# Mutating a minibinder against a Parasutterella FMN-binding protein

The binder covered a patch of β-strands on an FMN-binding protein from Parasutterella, where charged side chains lay among small polar and hydrophobic ones. Structures and binding outcomes alike were computed, and none was tested experimentally.

Target sequence: MRKSLCAAALLCFAASASAAYKDGTYVGVGNGKGGRTKVSVVVKDGKISDVKILRHSDTDAIMAGPAAELPAAMVKNNTPDVADVGGATESSHGIKQAVKDALSKAQ

Starting minibinder, 74 residues: MTLFEEFLRFLDEAPSLSREEFIRRKREFKRRFRAERGLSEKQATFVTVAGAFLDDDDQNPAPYREAIEKVLAQ

Predicted structure:
Amino acid sequence: MRKSLCAAALLCFAASASAAYKDGTYVGVGNGKGGRTKVSVVVKDGKISDVKILRHSDTDAIMAGPAAELPAAMVKNNTPDVADVGGATESSHGIKQAVKDALSKAQ
Amino acid sequence: MTLFEEFLRFLDEAPSLSREEFIRRKREFKRRFRAERGLSEKQATFVTVAGAFLDDDDQNPAPYREAIEKVLAQ
């Protein structure tokens, strides 16, 4: 059977099969430990292609781990729902919330 | 010089602008970008990232400039 299980699930609405977001670049905002975290998210071929932190209000030391790890993990796993960085749970949540906010605009 | 090239120069100048001049220039760019019509996909993406900077009080353009450079390189 071809990769048709996904295609068959897709066929009721080809656009909804796109659990895929619309290609483009989106900006999202979340609440980190010290305030707003703002990200850009690039969608290419219906998948998360890049995540970049545009600003944050957390201490640099706390943000360093999440900023290094979460964008790469989100791209690799094609989901904002990746593991938090230990010791930086609130900063991790801020980034994840911001990415989800950006993706909500990718309809 | 195009609006987009003017904005890139503004990003480069932003850290050295007085607060008053920075705010004035941001308001002007917000108005000008909102009036644009017929944008290509790349230009629309540029405007999305530019708008994120223009809607913020942060005078540090570096992350936004990096994001825009990625847009332009595509």

Each trial mutated the binder and was compared with the incumbent, the best design up to that point.

## Trial 1: Gly51Arg, Glu66Ser

Gly51, in helix 3, had no steady target contact; Glu66, in helix 4, formed a salt bridge with target Lys52. The mutant was predicted to bind more avidly and became the incumbent. Ser66 hydrogen-bonded to Lys52, while Arg51 made no lasting contact. Binder Tyr64 gained a hydrogen bond to target Lys38, so the benefit may have been indirect.

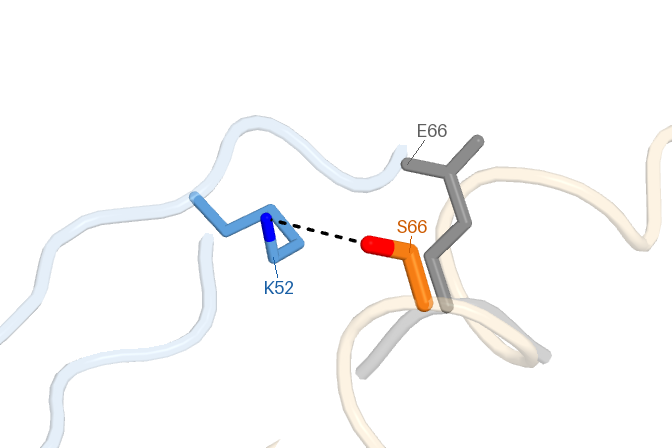
Glu66Ser beside target Lys52, with old side chains gray, new ones orange and target residues blue. The close-ups each come from a single predicted structure, whose polar contacts are dashed; some don't hold up in repeat predictions, and the text doesn't count them.

## Trial 2: Ser16Arg, Thr45Asp, Ser66Glu

Ser16, in helix 1, had no steady contact. Thr45, in helix 3, rested against target Thr25, and Ser66 hydrogen-bonded to target Lys52. Following these mutations, predicted binding was far better, and all three were kept. Asp45 met target Gly24 and hydrogen-bonded to the Thr25 backbone. Anchoring the strand with a carboxylate plausibly helped, although this was not isolated. Arg16 made no steady contact, and Glu66 lay against Lys52.

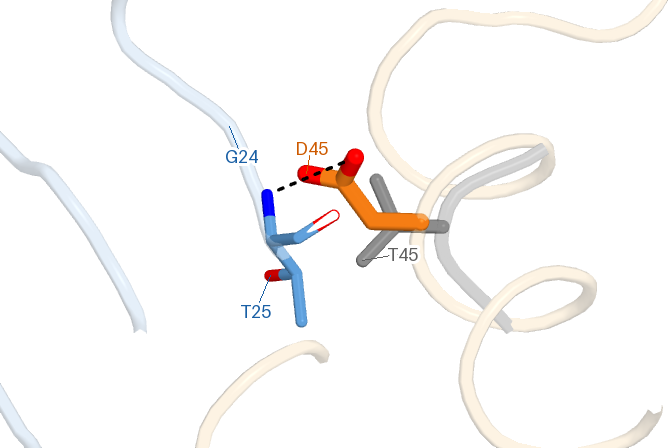
Thr45Asp with target Gly24 and Thr25.

## Trial 3: Asp58Pro, Ala67Gly

Loop residue Asp58 lay against target Arg55, while Ala67, in helix 4, grazed target Ser40, Lys52 and Leu54. Predicted affinity declined sharply. Pro58 lost contact, as did binder Asp56's packing and Asp57's salt bridge with Arg55. Proline may have distorted the acidic loop, and glycine may have loosened the helix.

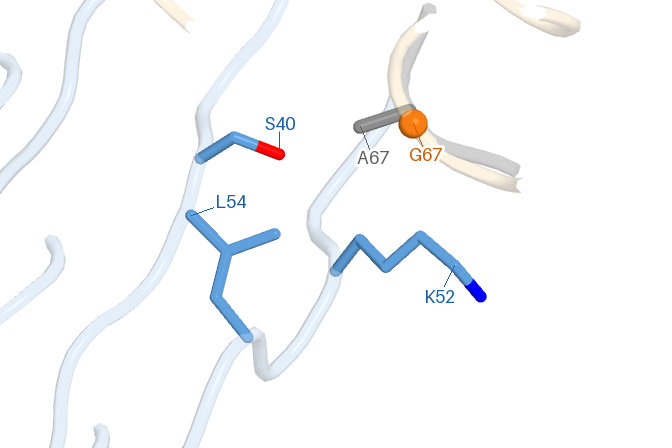
Ala67Gly with target Ser40, Lys52 and Leu54.

## Trial 4: Asp58Gly, Gln74Ile

Asp58 touched target Arg55, and the terminal Gln74 touched target Val42. The mutant was expected to bind far less avidly. Gly58 only brushed Arg55, Ile74 shifted to target Lys44, and binder Tyr64 lost its hydrogen bond. Removing negative charge near the arginine was a plausible cause.

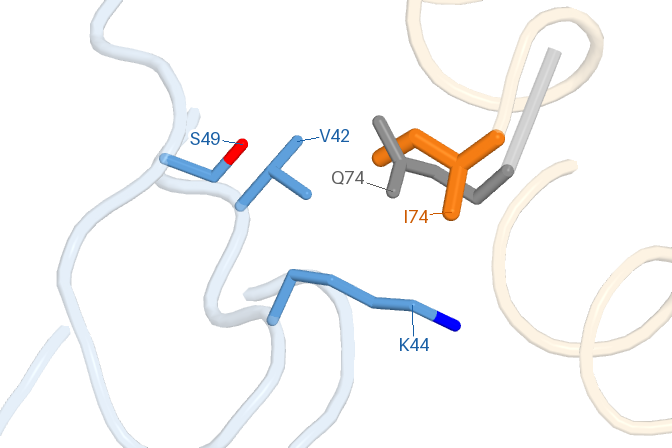
Gln74Ile with target Val42, Lys44 and Ser49.

## Trial 5: Val49Ile, Tyr64Trp, Gln74Glu

Val49, in helix 3, grazed target Thr25. Tyr64, in helix 4, hydrogen-bonded to target Lys38 and covered Leu54, and Gln74 met target Val42. After mutation, modeled binding was about the same, and the incumbent stayed. Ile49 reached Thr25, while Trp64 packed against Leu54 and Arg55 and hydrogen-bonded to the Leu54 backbone. Glu74 made only glancing contacts, and both Tyr64's and binder Ala52's hydrogen bonds to Lys38 disappeared, so gains and losses may have canceled.

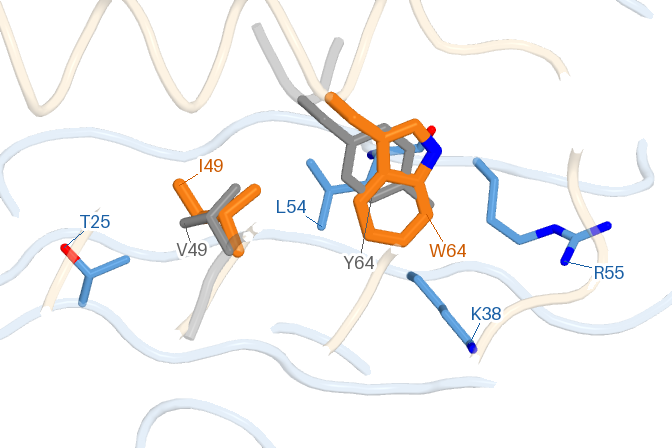
Tyr64Trp and Val49Ile with target Thr25, Lys38, Leu54 and Arg55.

## Trial 6: Asp56Tyr, Tyr64Leu, Glu66Asp

Loop residue Asp56 formed salt bridges with target Lys38 and Arg55. Tyr64 engaged target Lys38 and Leu54, and Glu66 touched target Lys52. Predicted affinity fell steeply, and no reliable complex emerged. Losing both the carboxylate and the tyrosine hydroxyl could have left Lys38 without side-chain partners.

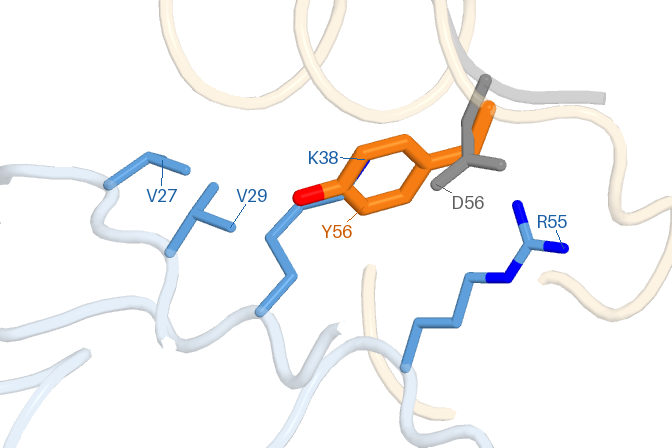
Asp56Tyr laid onto the earlier design's pose, with target Val27, Val29, Lys38 and Arg55.

## Trial 7: Ala52Lys, Pro63Met, Tyr64Phe

Ala52, in helix 3, sat against target Val27, its backbone hydrogen-bonded to target Lys38. Pro63 and Tyr64, in helix 4, covered target Leu54. The mutant was predicted to bind much more weakly. Its placement was uncertain, but a long cation at position 52 could have crowded Val27 and repelled Lys38, and phenylalanine lacked the hydroxyl that had bonded to that lysine.

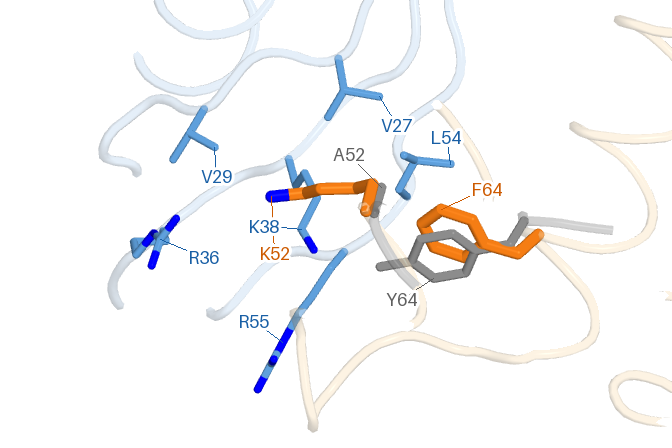
Ala52Lys and Tyr64Phe overlaid on the earlier pose, with target Val27, Val29, Arg36, Lys38, Leu54 and Arg55.

## Trial 8: Ala44Arg, Lys70Ile

Ala44, in helix 3, had no steady contact. Lys70, in helix 4, touched target Asp50, their original salt bridge having lapsed in trial 2. Following these mutations, computed binding improved, and the variant became the incumbent. Ile70 packed against Asp50 and target Lys52, whereas Arg44 made no lasting contact. Isoleucine may have suited the aliphatic part of Lys52 while removing a nearby like charge, though Arg44 could also have contributed.

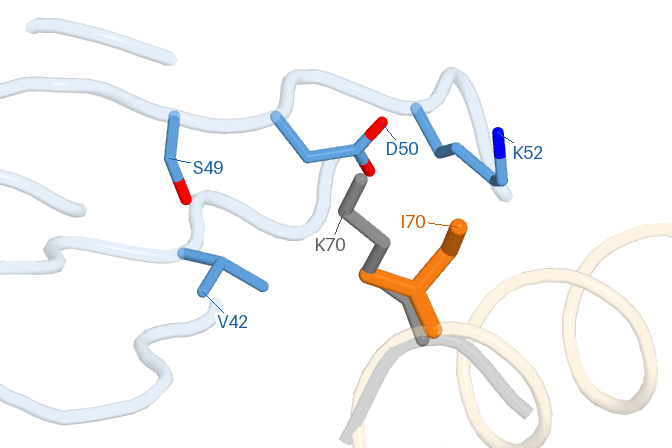
Lys70Ile with target Val42, Ser49, Asp50 and Lys52.

## Trial 9: Asp56Lys, Glu66Gln, Ile70Val

Asp56 now formed salt bridges with target Arg36, Lys38 and Arg55. Glu66 and Ile70 both met target Lys52. Predicted affinity dropped greatly, with no dependable binding geometry. Reversing the charge facing this basic cluster was the likeliest cause, although the other mutations also removed charge and bulk near Lys52.

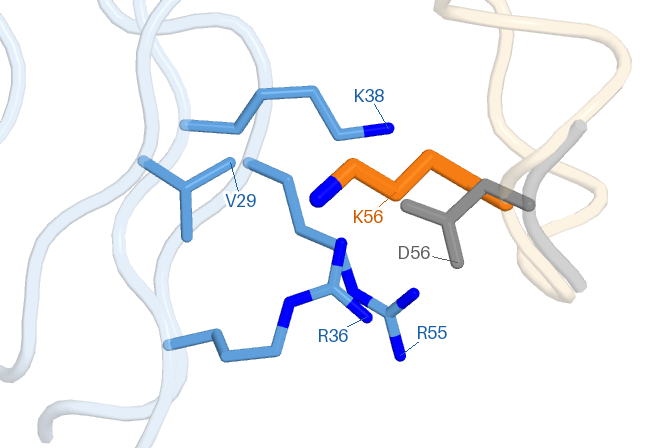
Asp56Lys overlaid on the earlier pose, with target Val29, Arg36, Lys38 and Arg55.

## Trial 10: Tyr64Glu, Glu66Ser, Ala67Leu

Tyr64 engaged target Lys38 and Leu54, Glu66 touched target Lys52, and Ala67 lay lightly against the same strands. The mutant was expected to bind far less avidly and could not be placed reliably. Serine at 66 had been tolerated in trial 1, which cast suspicion on the lost aromatic ring or the added bulk at 67.

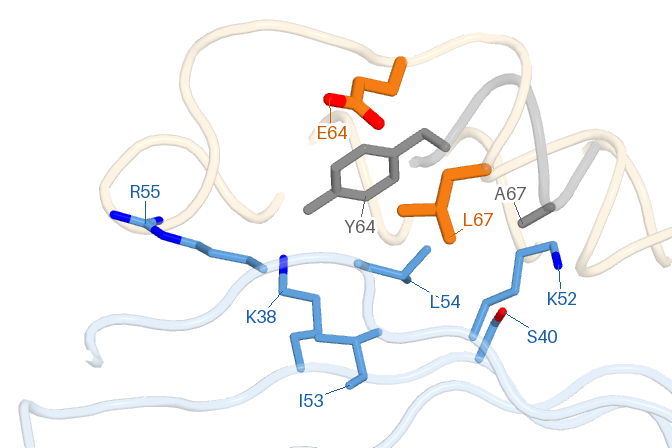
Tyr64Glu and Ala67Leu overlaid on the earlier pose, with target Lys38, Ser40, Lys52, Ile53, Leu54 and Arg55.

## Trial 11: Asp56Glu, Asp58Trp, Ile70Glu

Asp56 paired with the target's basic cluster, Asp58 touched target Arg55, and Ile70 touched target Asp50 and Lys52. With these mutations, predicted binding was worse. Glu56 kept salt bridges to Lys38 and Arg55 but lost Arg36, and Trp58 had no steady contact. Glu70 put a negative charge close to Asp50, which probably added repulsion.

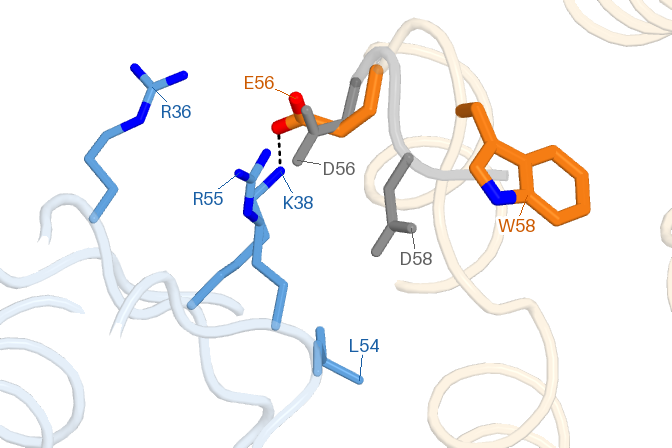
Asp56Glu and Asp58Trp with target Arg36, Lys38, Leu54 and Arg55.

## Trial 12: Asp56Asn, Glu66Asp

Asp56 bridged target Arg36, Lys38 and Arg55, and Glu66 rested on target Lys52. Modeled affinity showed a large decline, and the binder's position was unresolved. Asparagine resembles aspartate in size but is neutral, suggesting that charge mattered at 56, although shortening residue 66 may have shared the blame.

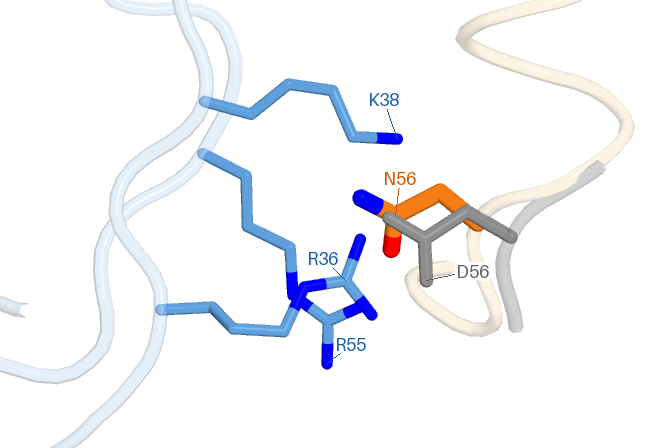
Asp56Asn overlaid on the earlier pose, with target Arg36, Lys38 and Arg55.

## Trial 13: Asp45Glu, Asp58Arg, Ala67Ser

Asp45 hydrogen-bonded to the backbone and side chain of target Thr25. Asp58 touched target Arg55, and Ala67 grazed target Ser40, Lys52 and Leu54. The mutant was predicted to bind far more weakly and yielded no trustworthy complex. Arg58 would have faced a like charge, and the longer Glu45 may have overshot Thr25.

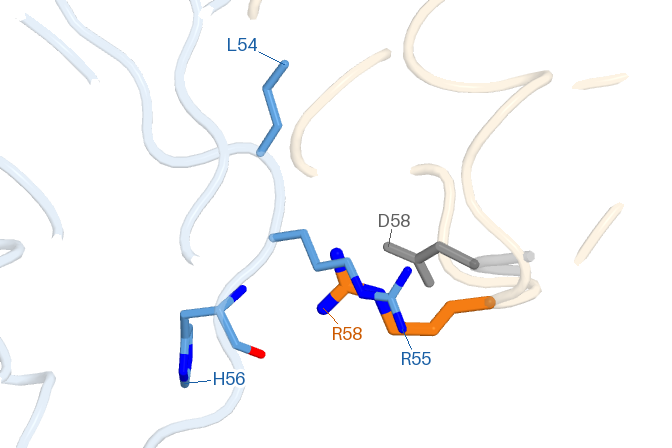
Asp58Arg overlaid on the earlier pose, with target Leu54, Arg55 and His56.

## Trial 14: Asp45Thr, Val71Lys

Asp45 met target Gly24 and hydrogen-bonded to Thr25, which Val71, in helix 4, also touched. Following the mutations, expected binding was far worse. Both new residues still contacted Thr25, but the hydrogen bonds vanished and binder Ile70 left target Asp50. This supported a role for Asp45 in trial 2, without excluding a penalty from Lys71.

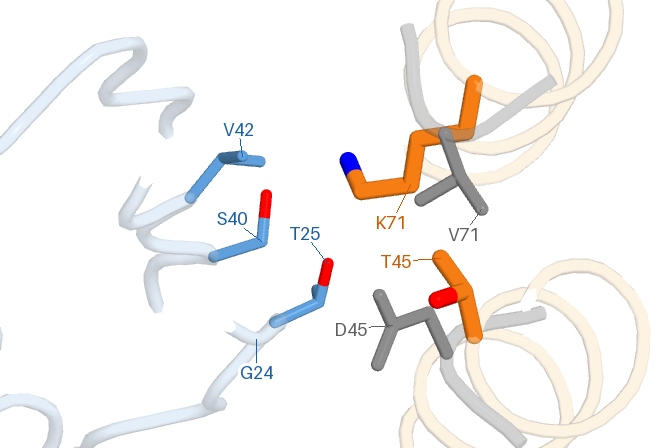
Asp45Thr and Val71Lys with target Gly24, Thr25, Ser40 and Val42.

## Trial 15: Thr48Ser, Asp56Glu, Tyr64Trp

Thr48, in helix 3, brushed target Thr25, Tyr26 and Val27, while Asp56 and Tyr64 both engaged target Lys38. Predicted affinity decreased sharply, and no convincing arrangement was found. Glu56 and Trp64 had each appeared in a well-defined complex before, so altering both partners of Lys38 together, or trimming Thr48, may have been responsible.

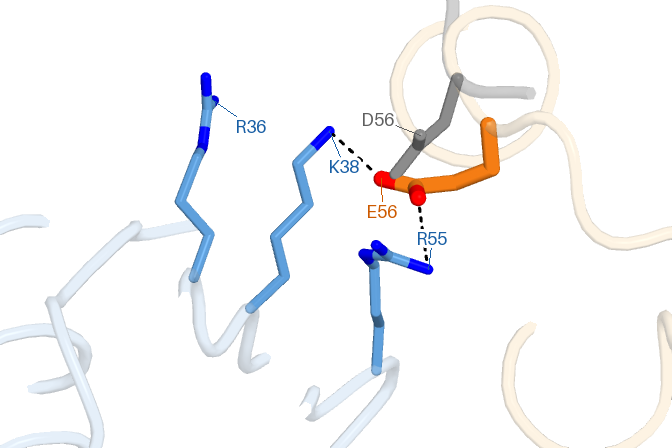
Asp56Glu with target Arg36, Lys38 and Arg55.

## Trial 16: Asp58Met, Pro63Glu

Asp58 lay against target Arg55, and Pro63 against target Leu54. The mutant was expected to bind much less avidly. Glu63 still touched Leu54, but Met58 made no steady contact and binder Asp57 lost its salt bridge to Arg55. New hydrogen bonds from binder Gln59 and Asn60 apparently did not compensate, and glutamate may have suited the leucine poorly.

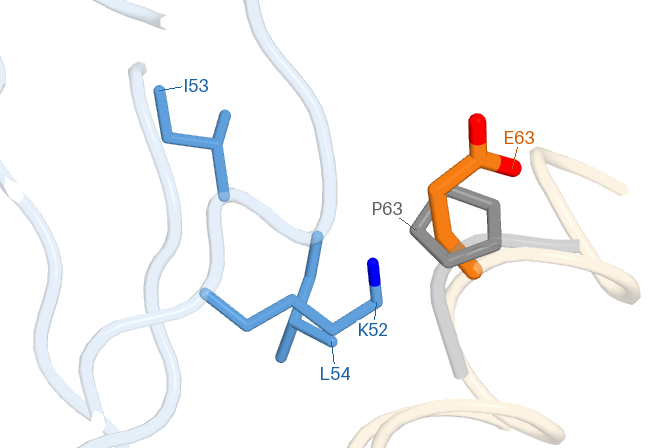
Pro63Glu with target Lys52, Ile53 and Leu54.

## Trial 17: Asp58Glu, Ala67Leu, Ile70Tyr

Asp58 touched target Arg55, Ala67 skimmed the strands near target Ser40, and Ile70 met target Asp50 and Lys52. After mutation, computed binding was worse. Yet Glu58 formed a salt bridge with Arg55, Leu67 packed against Ser40 and Lys52, and Tyr70 reached target Val42 and hydrogen-bonded to the Ser49 backbone. Binder Asp45, Asp56 and Glu66 lost some packing, hinting that bulk displaced the binder, but the contacts did not clearly explain the decline.

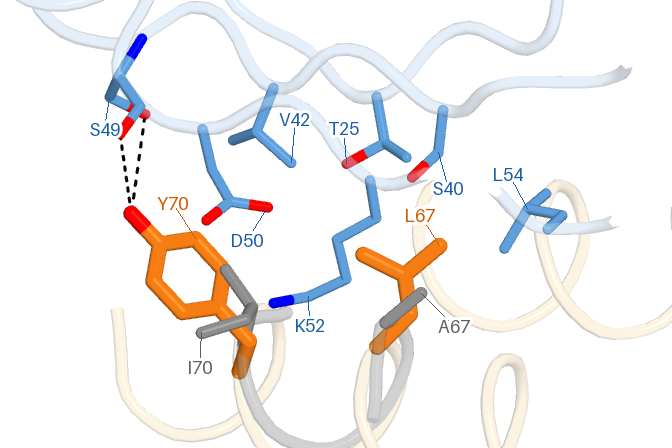
Ile70Tyr and Ala67Leu with target Thr25, Ser40, Val42, Ser49, Asp50, Lys52 and Leu54.

## Trial 18: Asp45Pro, Gln74Arg

Asp45 hydrogen-bonded to target Thr25, and Gln74 rested on target Val42. Predicted affinity declined. Pro45, whose side chain cannot hydrogen-bond, only grazed Thr25, and Arg74 brushed the like-charged target Lys44. Either change could have been costly, but the contacts did not explain why the loss was milder than in trial 14.

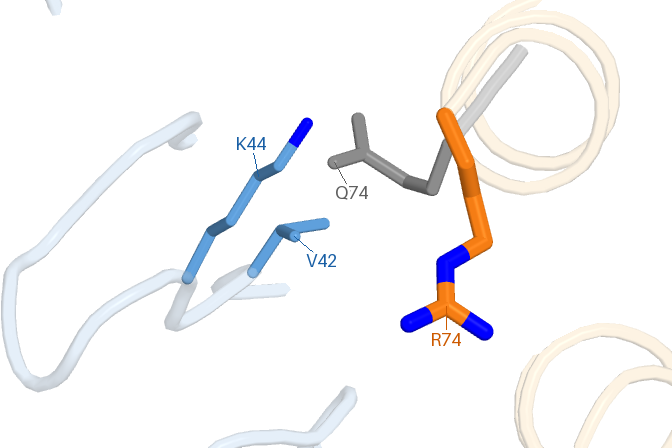
Gln74Arg with target Val42 and Lys44.

## Trial 19: Tyr64Arg, Val71Asp, Gln74Leu

Tyr64 engaged target Lys38 and Leu54, Val71 touched target Thr25, and Gln74 touched target Val42. The mutant was predicted to bind far less avidly, with no settled position on the target. Arg64 would have brought positive charge near Lys38 and Arg55, while Asp71 replaced a hydrophobic contact with a charge close to the binder's own Asp45 site.

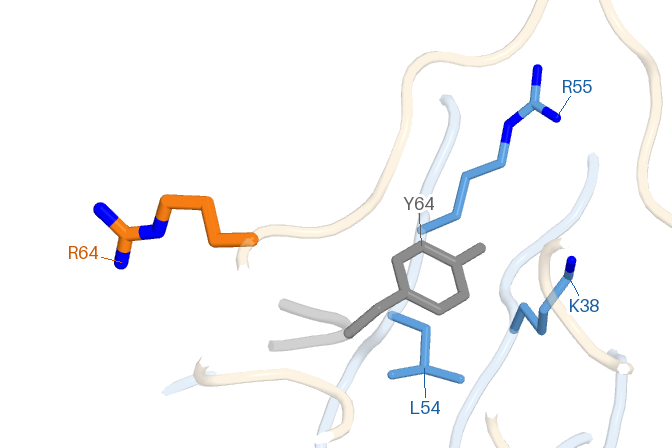
Tyr64Arg overlaid on the earlier pose, with target Lys38, Leu54 and Arg55.

## What the predictions favored on this target

The best design came from trial 8 and carried Ser16Arg, Ala44Arg, Thr45Asp, Gly51Arg and Lys70Ile. Its interface was modeled with confidence, and it was predicted to bind far better than the starting design.

Final sequence: MTLFEEFLRFLDEAPRLSREEFIRRKREFKRRFRAERGLSEKQRDFVTVARAFLDDDDQNPAPYREAIEIVLAQ

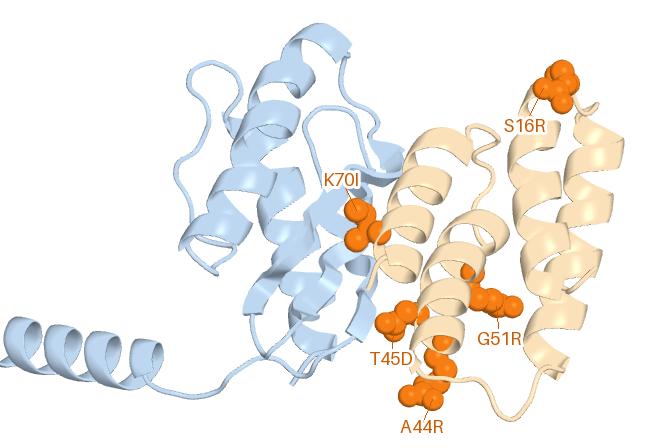
The final complex, with the target pale blue, the binder pale orange and side chains that differ from the start as orange spheres.

Because mutations always came in groups, preferences at single positions remained inferences, and direct contacts did not explain any contribution from the added arginines. The predictions favored an acidic binder loop, Asp56 to Asp58, with Asp56 facing target Arg36, Lys38 and Arg55. They also favored Asp45 as a short hydrogen-bond acceptor for target Thr25, and a small Ala52 against target Val27.

Along helix 4, they favored Pro63 and an aromatic hydrogen-bonding residue at 64 over target Leu54, with tyrosine retained and tryptophan tolerated in one combination. Ala67 was best left small, with the aliphatic Ile70 against target Asp50 and Lys52, and Val71 against Thr25. Position 66 accepted glutamate or serine beside Lys52.

The predictions argued against neutralizing or reversing the loop's charge, placing cations near target Lys38 or Arg55, putting an acid beside target Asp50, giving up the hydrogen bonds at position 45, and adding bulk at 67 and 70 merely to gain contacts.